Substitutions in a minibinder against a META domain-containing protein

The target was a META domain-containing protein from Rhodobacterales.

Target sequence: MKHLIFLALLAAAPMAQAQPAVDENAEFLLTEMDGAPYEGRSTMVFPAEGRVAGQGPCNRFMGRAEWGEDGAASFGPLASTMMACPDLDREKALLHALGEVTRIEMTDDGFVLTTAAGDALRYSRESAD

Starting minibinder sequence: FRDRVMRKIKRLMKTMSPDAREFLQELYDILEELPDDDNNPLIREMNRFLDQVKEGKDITIYN

In silico complex, binder last:
């Protein structure tokens, strides 16, 4: 238990300049991972402040997600169901990468998540209406 | 609706690992503070997730 974790726990979360512009009914589709088109369907929604839910190729997941106006972002812990399908390895890579995210950049139609290693995940709002 | 989802959580917790039970307890605690609203997006997503938990019989935690 480090003092930095202790301080961050108390000071940062209540200020909540969490991105207030995200529509709780908007669904975002993963379009690119690490600079390449993402094959398959993976989605993400933010149904309440500080909460994320979604669907990978095999499993649904949900957990915590927060970000600030400075572009800092954090996903986790994330819970995933345990269904098997042919794309499970790709899904595990996705969920692991989400846990490594440190940055978010809002785009015209969605956002880009960046991990500490510099890997990128691009999401675009799905036009369901 | 909320109450139905809360009951679903309690049933699932009986067969889960300690880490999965801890996560499910967090969802339950959130639901206790929410109004029972059929259109609440968070409750809807919890229900979708829990229905798939039933199929898979377990939960994995990514930290």
């Amino acid at each position: 238990m480090k003092h930095l974790i202790f301080l961050a726990l108390l000071a940062a979360a209540p200020m909540a300049q969490a991105q207030p512009a995200v529509d709780e009914n908007a669904e975002f589709l993963l379009t690119e991972m690490d600079g390449a088109p993402y094959e398959g369907r993976s989605t993400m929604v933010f149904p309440a402040e500080g909460r994320v839910a979604g669907q990978g190729p095999c499993n649904r997941f949900m957990g915590r997600a927060e970000w600030g106006e400075d572009g800092a972002a954090s996903f986790g812990p994330l819970a995933s169901t345990m269904m098997a399908c042919p794309d499970l390895d790709r899904e595990k890579a996705l969920l692991h990468a989400l846990g490594e995210v440190t940055r978010i950049e809002m785009t015209d139609d969605g956002f880009v998540l960046t991990t500490a290693a510099g890997d990128a995940l691009r999401y675009s709002r799905e036009s369901a209406d | 609706f909320r109450d139905r989802v809360m009951r679903k959580i309690k049933r699932l917790m009986k067969t889960m690992s300690p880490d999965a039970r801890e996560f499910l307890q967090e969802l339950y605690d959130i639901l206790e503070e929410l109004p029972d609203d059929d259109n609440n997006p968070l409750i809807r997503e919890m229900n979708r997730f829990l229905d798939q938990v039933k199929e898979g019989k377990d939960i994995t935690i990514y930290n």

All structures and effects on binding described here came from computed models of the complex, and none was measured.

The first variant, F23Y/E45D/D58N, was a poorer predicted binder than the starting design, which remained the parent (the best design so far). Glu45, in the binder's third helix, had formed a salt bridge with target Arg60 and lain against Val45, Pro47 and Ala53. Aspartate, one methylene shorter, no longer reached target Arg60 or Val45. In the binder's second helix, Tyr23 traded packing against target Met62 for a hydrogen bond to its backbone, while the loop residue Asn58 still met target Met82. The broken salt bridge was a plausible cause, though it was not isolated.

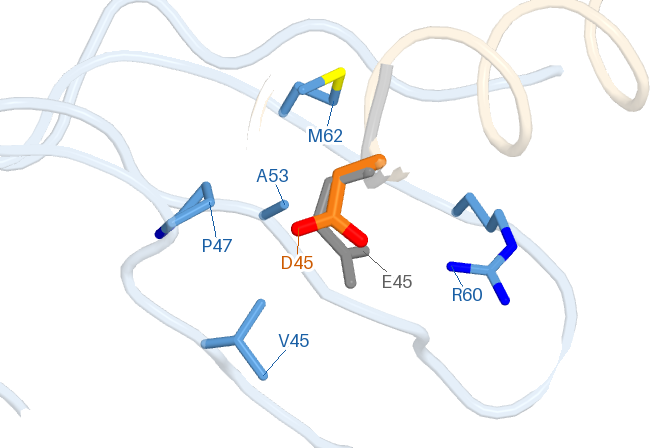
E45D is shown with the old side chain in gray, the new one in orange, and target Val45, Pro47, Ala53, Arg60 and Met62 in blue. These views use one predicted model apiece and draw its polar contacts as dashes; a bond that most other predictions lack is treated as absent in the text.

With F23L/R44Q/Y62I, the modelled interface deteriorated. Binder Phe23 had spanned target Met62 and Ala79, but the smaller leucine reached only Ala79. In the binder's strand, Ile62 kept the backbone hydrogen bond to target Leu78 and the contact with Leu95, but leaned on Leu78 in place of Ser80. Binder Gln44 gave up a faint contact with target Asn25, and the salt bridge from binder Glu26 to target Arg51 also disappeared. Any of these losses could have contributed.

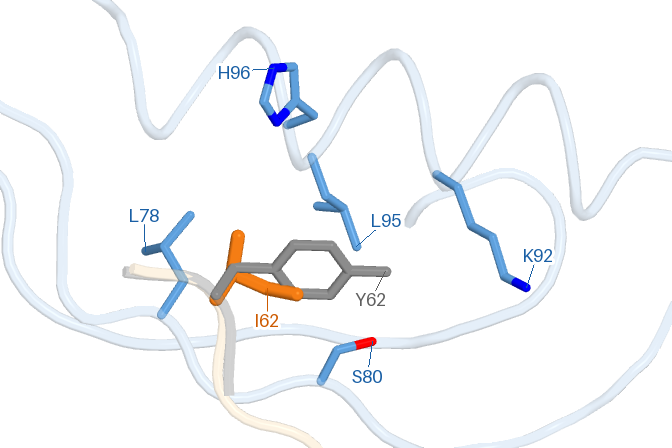
Y62I is shown with target Leu78, Ser80, Lys92, Leu95 and His96.

R4M left predicted binding about the same and was not kept. Neither arginine nor methionine at this position in the binder's first helix made lasting contact with the target, so removing the charge had no evident way to matter.

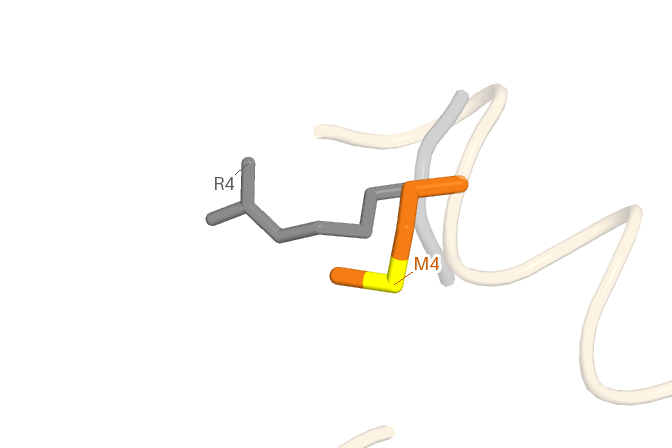
R4M is shown, with no target residue close enough to be drawn.

R48L gave a better predicted binder and became the new parent. Arg48, in the binder's third helix, had rested against target Arg60, placing positive charges close together. Leucine preserved the contact without the charge, and its hydrocarbon side chain suited the aliphatic stem of an arginine. Because this substitution came alone, the gain belonged to it, most likely through relief of electrostatic repulsion.

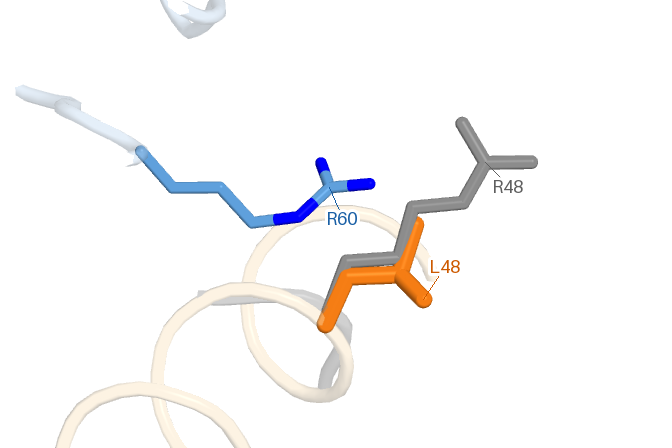
R48L is shown beside target Arg60.

K54A, made on the R48L parent, left the modelled interface essentially unchanged and was not carried forward. Although binder Lys54 belonged to the helix that supplied many of the contacts, it had no steady partner on the target, and neither did alanine.

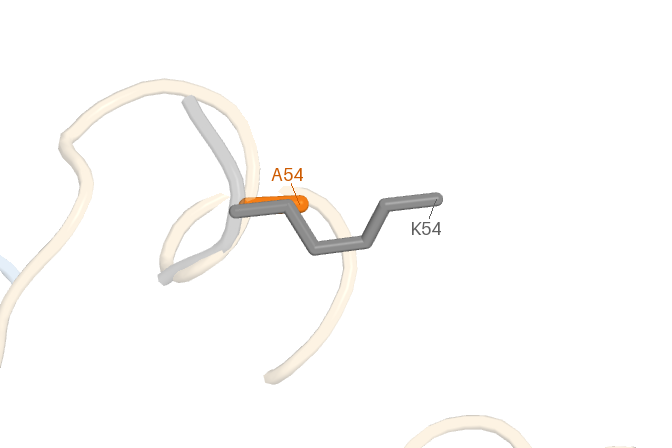
K54A is shown, with no target residue within drawing distance.

R44Q/N47D/E55I was neither a better nor a poorer predicted binder, and the parent stayed. All of these positions lay in the binder's third helix. Arg44 had formed a hydrogen bond with target Asn25 in this parent, which glutamine lost, and position 47 was out of contact before and after. Isoleucine at 55 lay against target Met83 as glutamate had. Unless opposing effects cancelled, neither that hydrogen bond nor the charge at 55 counted for much.

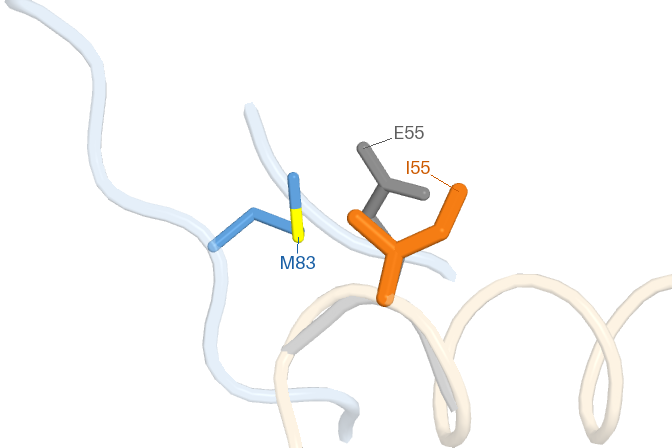
E55I is shown next to target Met83.

The modelled interface deteriorated sharply with E26D/E55L/I59T. Glu26, in the binder's second helix, had formed salt bridges with target Arg51 and Arg64, whereas the shorter aspartate held no steady contact despite its identical charge. Binder Ile59, in the loop before the strand, had covered target Ala79, but the smaller, more polar threonine only grazed Ser80 and Met82. Binder Leu55 retained the contact with target Met83. The losses at 26 and 59 were therefore the likelier causes, in unknown proportion.

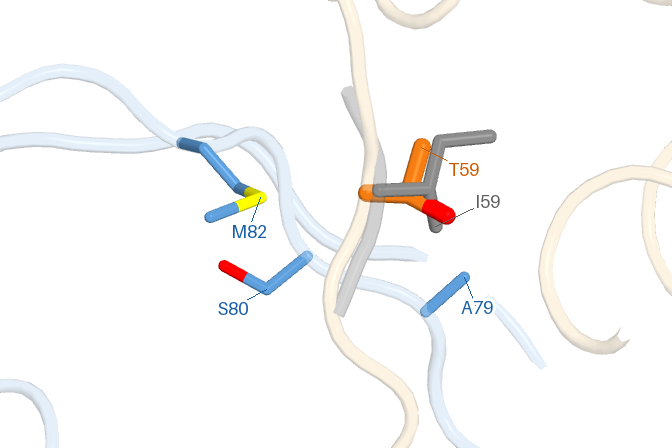
I59T is shown with target Ala79, Ser80 and Met82.

M13K made no appreciable difference to predicted binding and was set aside. It added a positive charge to the binder's first helix, at a position where neither the old nor the new side chain engaged the target.

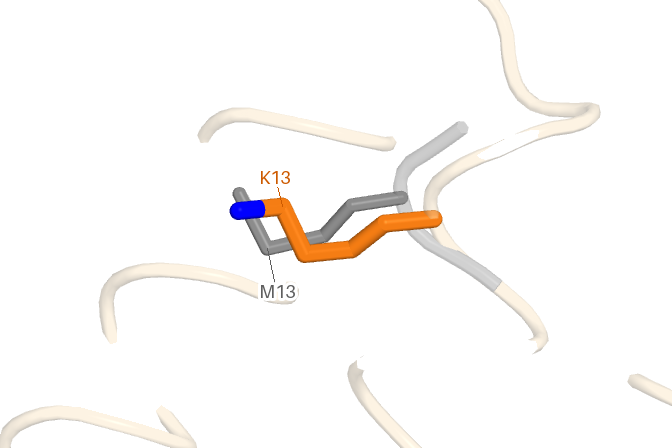
M13K is shown, with no target residue near enough to appear.

L42N/R44L/E45D was a far poorer predicted binder than the parent. Leu42, early in the binder's third helix, had nestled against target Pro47, Ala48 and Arg51, while polar asparagine merely brushed Pro47 and Ala48. Binder Asp45 lost the salt bridge to target Arg60 along with glutamate's firm packing, and binder Leu44 could not hydrogen-bond to target Asn25. Binder Glu26 also parted from target Arg51, and binder Pro41 from target Pro47. Together the substitutions appeared to loosen this whole end of the interface.

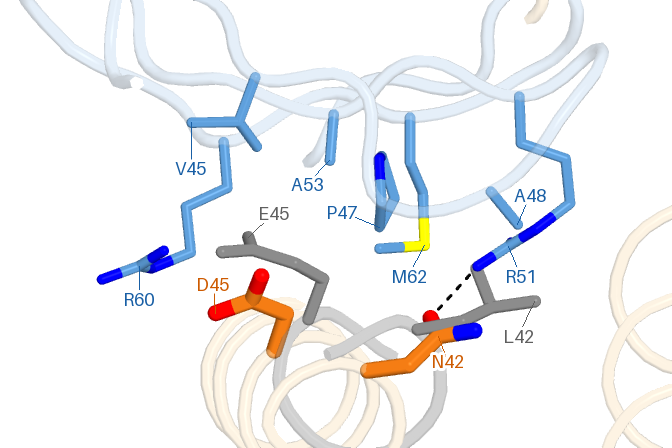
E45D and L42N are shown with target Val45, Pro47, Ala48, Arg51, Ala53, Arg60 and Met62.

With D29E, the modelled interface held level, and the parent was retained. Neither acid at this position in the binder's second helix contacted the target steadily. The hydrogen bond between binder Arg44 and target Asn25 vanished here too, a further hint that it contributed little.

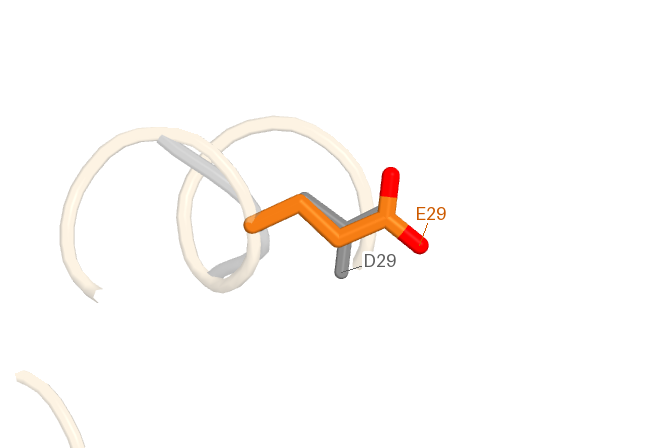
D29E is shown, with no target residue close enough to include.

D58S was about as good a predicted binder as the parent and was not adopted. Serine in this binder loop sat against target Met82 just as aspartate had, which suggested that the contact did not need a negative charge.

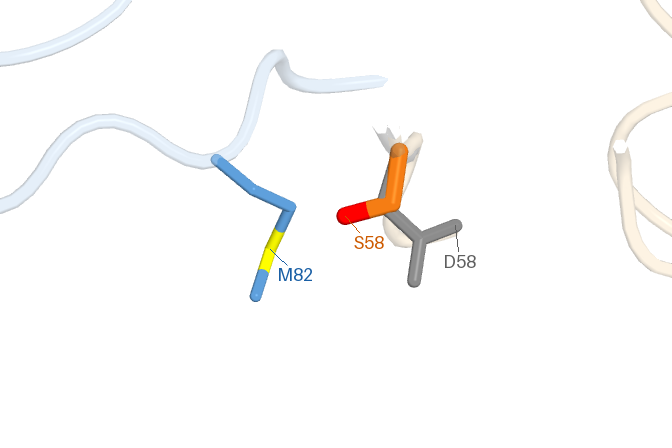
D58S is shown beside target Met82.

I30W produced a poorer predicted binder. Ile30, in the binder's second helix, had only skimmed target Arg51, and tryptophan made fuller contact with it. However, binder Glu26, one helical turn away, lost its salt bridges to target Arg51 and Arg64. The bulky indole probably disturbed this cluster of charges, gaining some packing at the price of more valuable interactions.

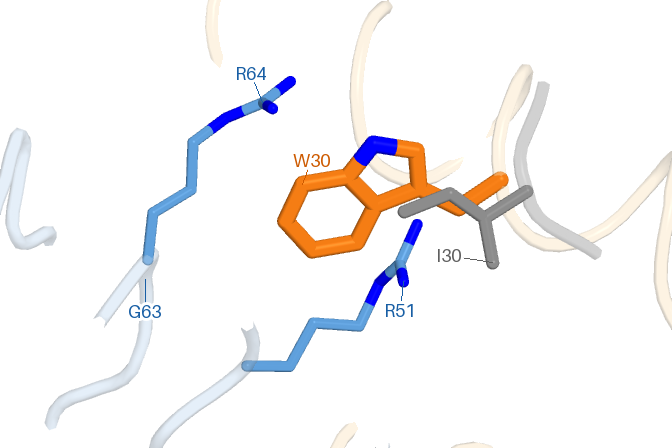
I30W is shown with target Arg51, Gly63 and Arg64.

The modelled interface improved with A20G/Y28W/M46I, and these substitutions joined R48L in a new parent. Positions 20 and 28, in the binder's second helix, had no steady target contact before or after. Position 46, in the third helix, lay against target Met62 as either methionine or isoleucine. The branched, less flexible isoleucine may have offered a firmer hydrophobic surface, but the other substitutions could have acted through the binder's fold. The contacts did not reveal which was responsible.

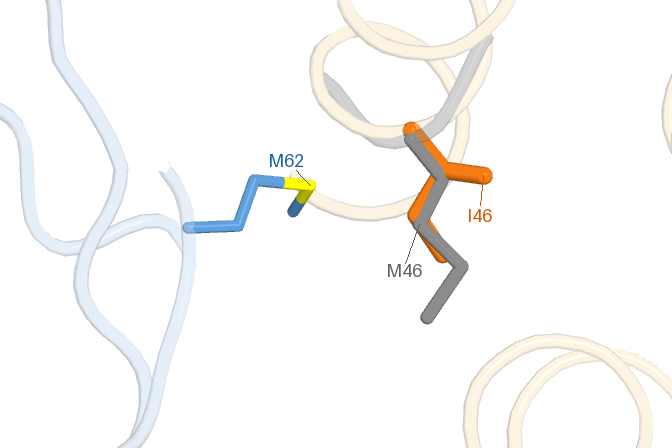
M46I is shown next to target Met62.

L48A/D58E/N63E was a poorer predicted binder than this new parent. Binder Ala48 still touched target Arg60, and binder Glu58 still met target Met82. At the binder's C-terminus, Glu63 made only glancing contacts, adding target Phe75 to Pro77 and Gly99. Alanine may have covered less of the arginine than leucine did, but the contacts changed too little to explain the result.

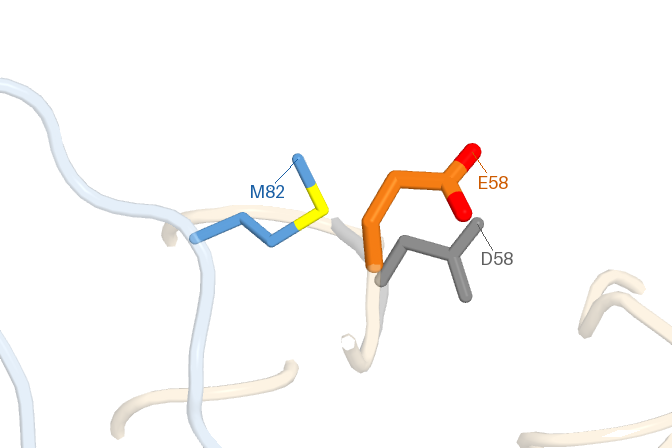
D58E is shown with target Met82.

G56L caused a large deterioration in the modelled interface. Gly56, at the end of the binder's third helix, had been in light contact with target Met82 and Met83, and leucine pressed against these and Thr81. Binder Leu27 also gained a contact with target Met62. In exchange, binder Gln52 and Glu55 lost their hold on target Met83, and binder Tyr62 left target Lys92. Leucine probably crowded the target loop and shifted its neighbours. Glycine also permits backbone angles that other residues resist, which may have mattered where the helix turned into a loop.

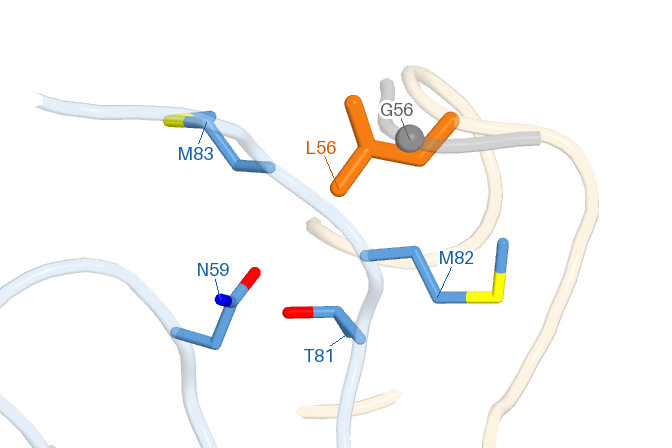
G56L is shown with target Asn59, Thr81, Met82 and Met83.

F23Y/P41A/I59T gave a much poorer predicted binder. Binder Tyr23 kept its contact with target Ala79 but lost Met62, and binder Thr59 again left target Ala79 for faint contacts with Ser80 and Met82. Ala41, near the start of the binder's third helix, preserved proline's contacts with target Glu24 and Pro47. Both variants containing I59T had thus suffered large losses, pointing to a need for hydrophobic packing there, although that substitution was never made alone.

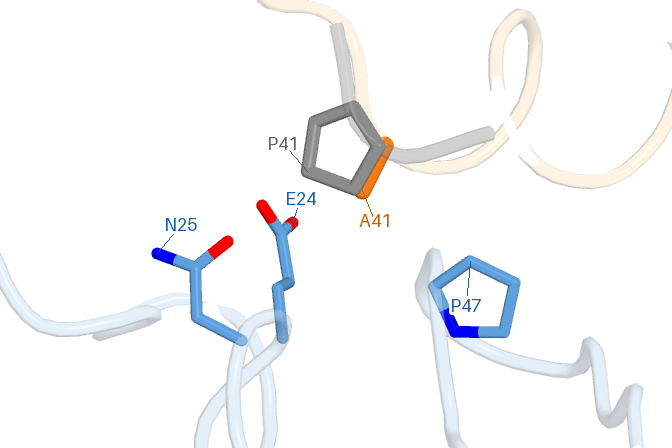
P41A is shown with target Glu24, Asn25 and Pro47.

N63S left predicted binding much as it was and was not kept. The binder's terminal asparagine had brushed target Pro77 and Gly99, and serine settled more closely against Pro77. A small contact at a presumably mobile chain end seemed to add little.

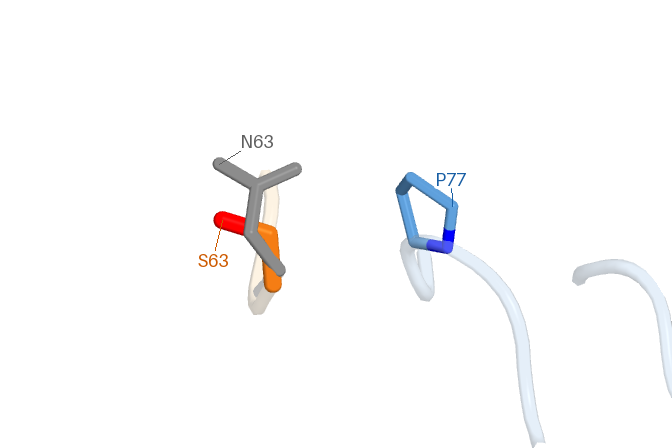
N63S is shown beside target Pro77.

L42Y yielded a predicted binder comparable to the parent, which stayed in place. Binder Tyr42 kept leucine's contacts with target Pro47, Ala48 and Arg51 and added a hydrogen bond to Arg51. Elsewhere, binder Leu27 gained contact with target Met62, while binder Pro41 lost target Pro47. The site evidently had room for a ring, but the gains may have been offset, or the hydrogen bond may simply have replaced one to water.

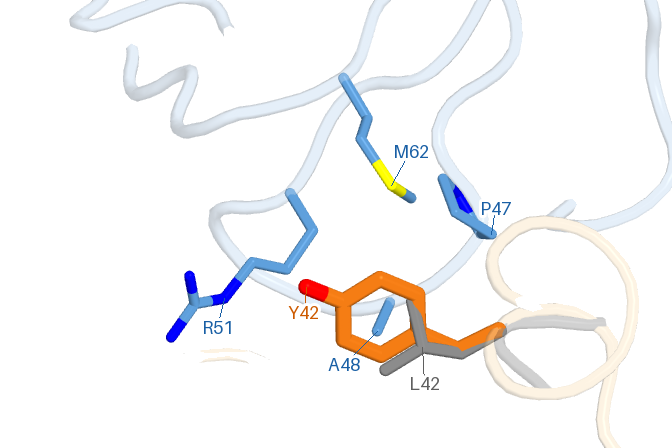
L42Y is shown with target Pro47, Ala48, Arg51 and Met62.

The best design overall carried A20G/Y28W/M46I/R48L. It was a far better predicted binder than the starting design, and its interface was modelled with confidence.

Final sequence: FRDRVMRKIKRLMKTMSPDGREFLQELWDILEELPDDDNNPLIREINLFLDQVKEGKDITIYN

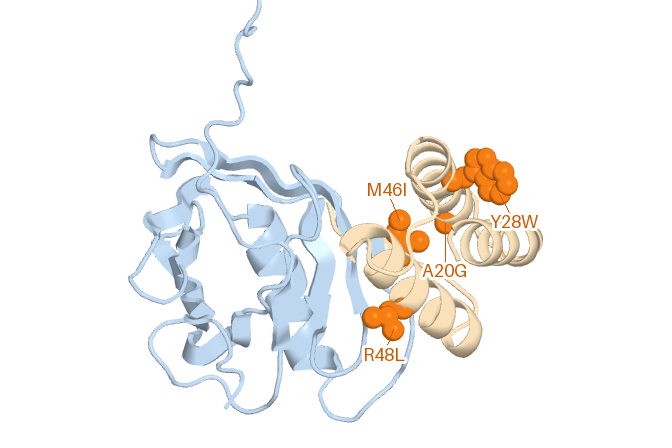
The whole final complex is shown with the target in pale blue, the binder in pale orange, and the side chains that differ from the start as orange spheres.

Against this target, the predictions favored a binder that complemented the arginines of the site. That meant glutamate at binder position 26 to reach target Arg51 and Arg64, and glutamate at 45 to reach target Arg60. Beside that same arginine, binder position 48 did better with uncharged leucine than with another arginine, the only gain traced to a single substitution.

The models also favored hydrophobic cover for target Met62 and Ala79, supplied by binder Phe23, Ile46 and Ile59, and a sizeable side chain at 42, either leucine or tyrosine, against target Pro47, Ala48 and Arg51. Much of this evidence came from combined substitutions. Binder Phe49 lay across the middle of the site, Gln52 hydrogen-bonded to target Thr81 and the backbone of Arg60, and the binder's strand paired with target Ser80 and Leu78 through the backbones of Thr60 and Tyr62. Binder Phe49, Gln52 and Thr60 were never varied, so their importance was inferred from the structures alone.

The predictions were largely indifferent to single substitutions away from the interface. They disfavored variants that shortened the binder's salt-bridging glutamates to aspartate, replaced Phe23, or put small polar residues at 42 or 59. They also disfavored added bulk at Ile30 and Gly56, where new contacts came at the expense of those the binder already had.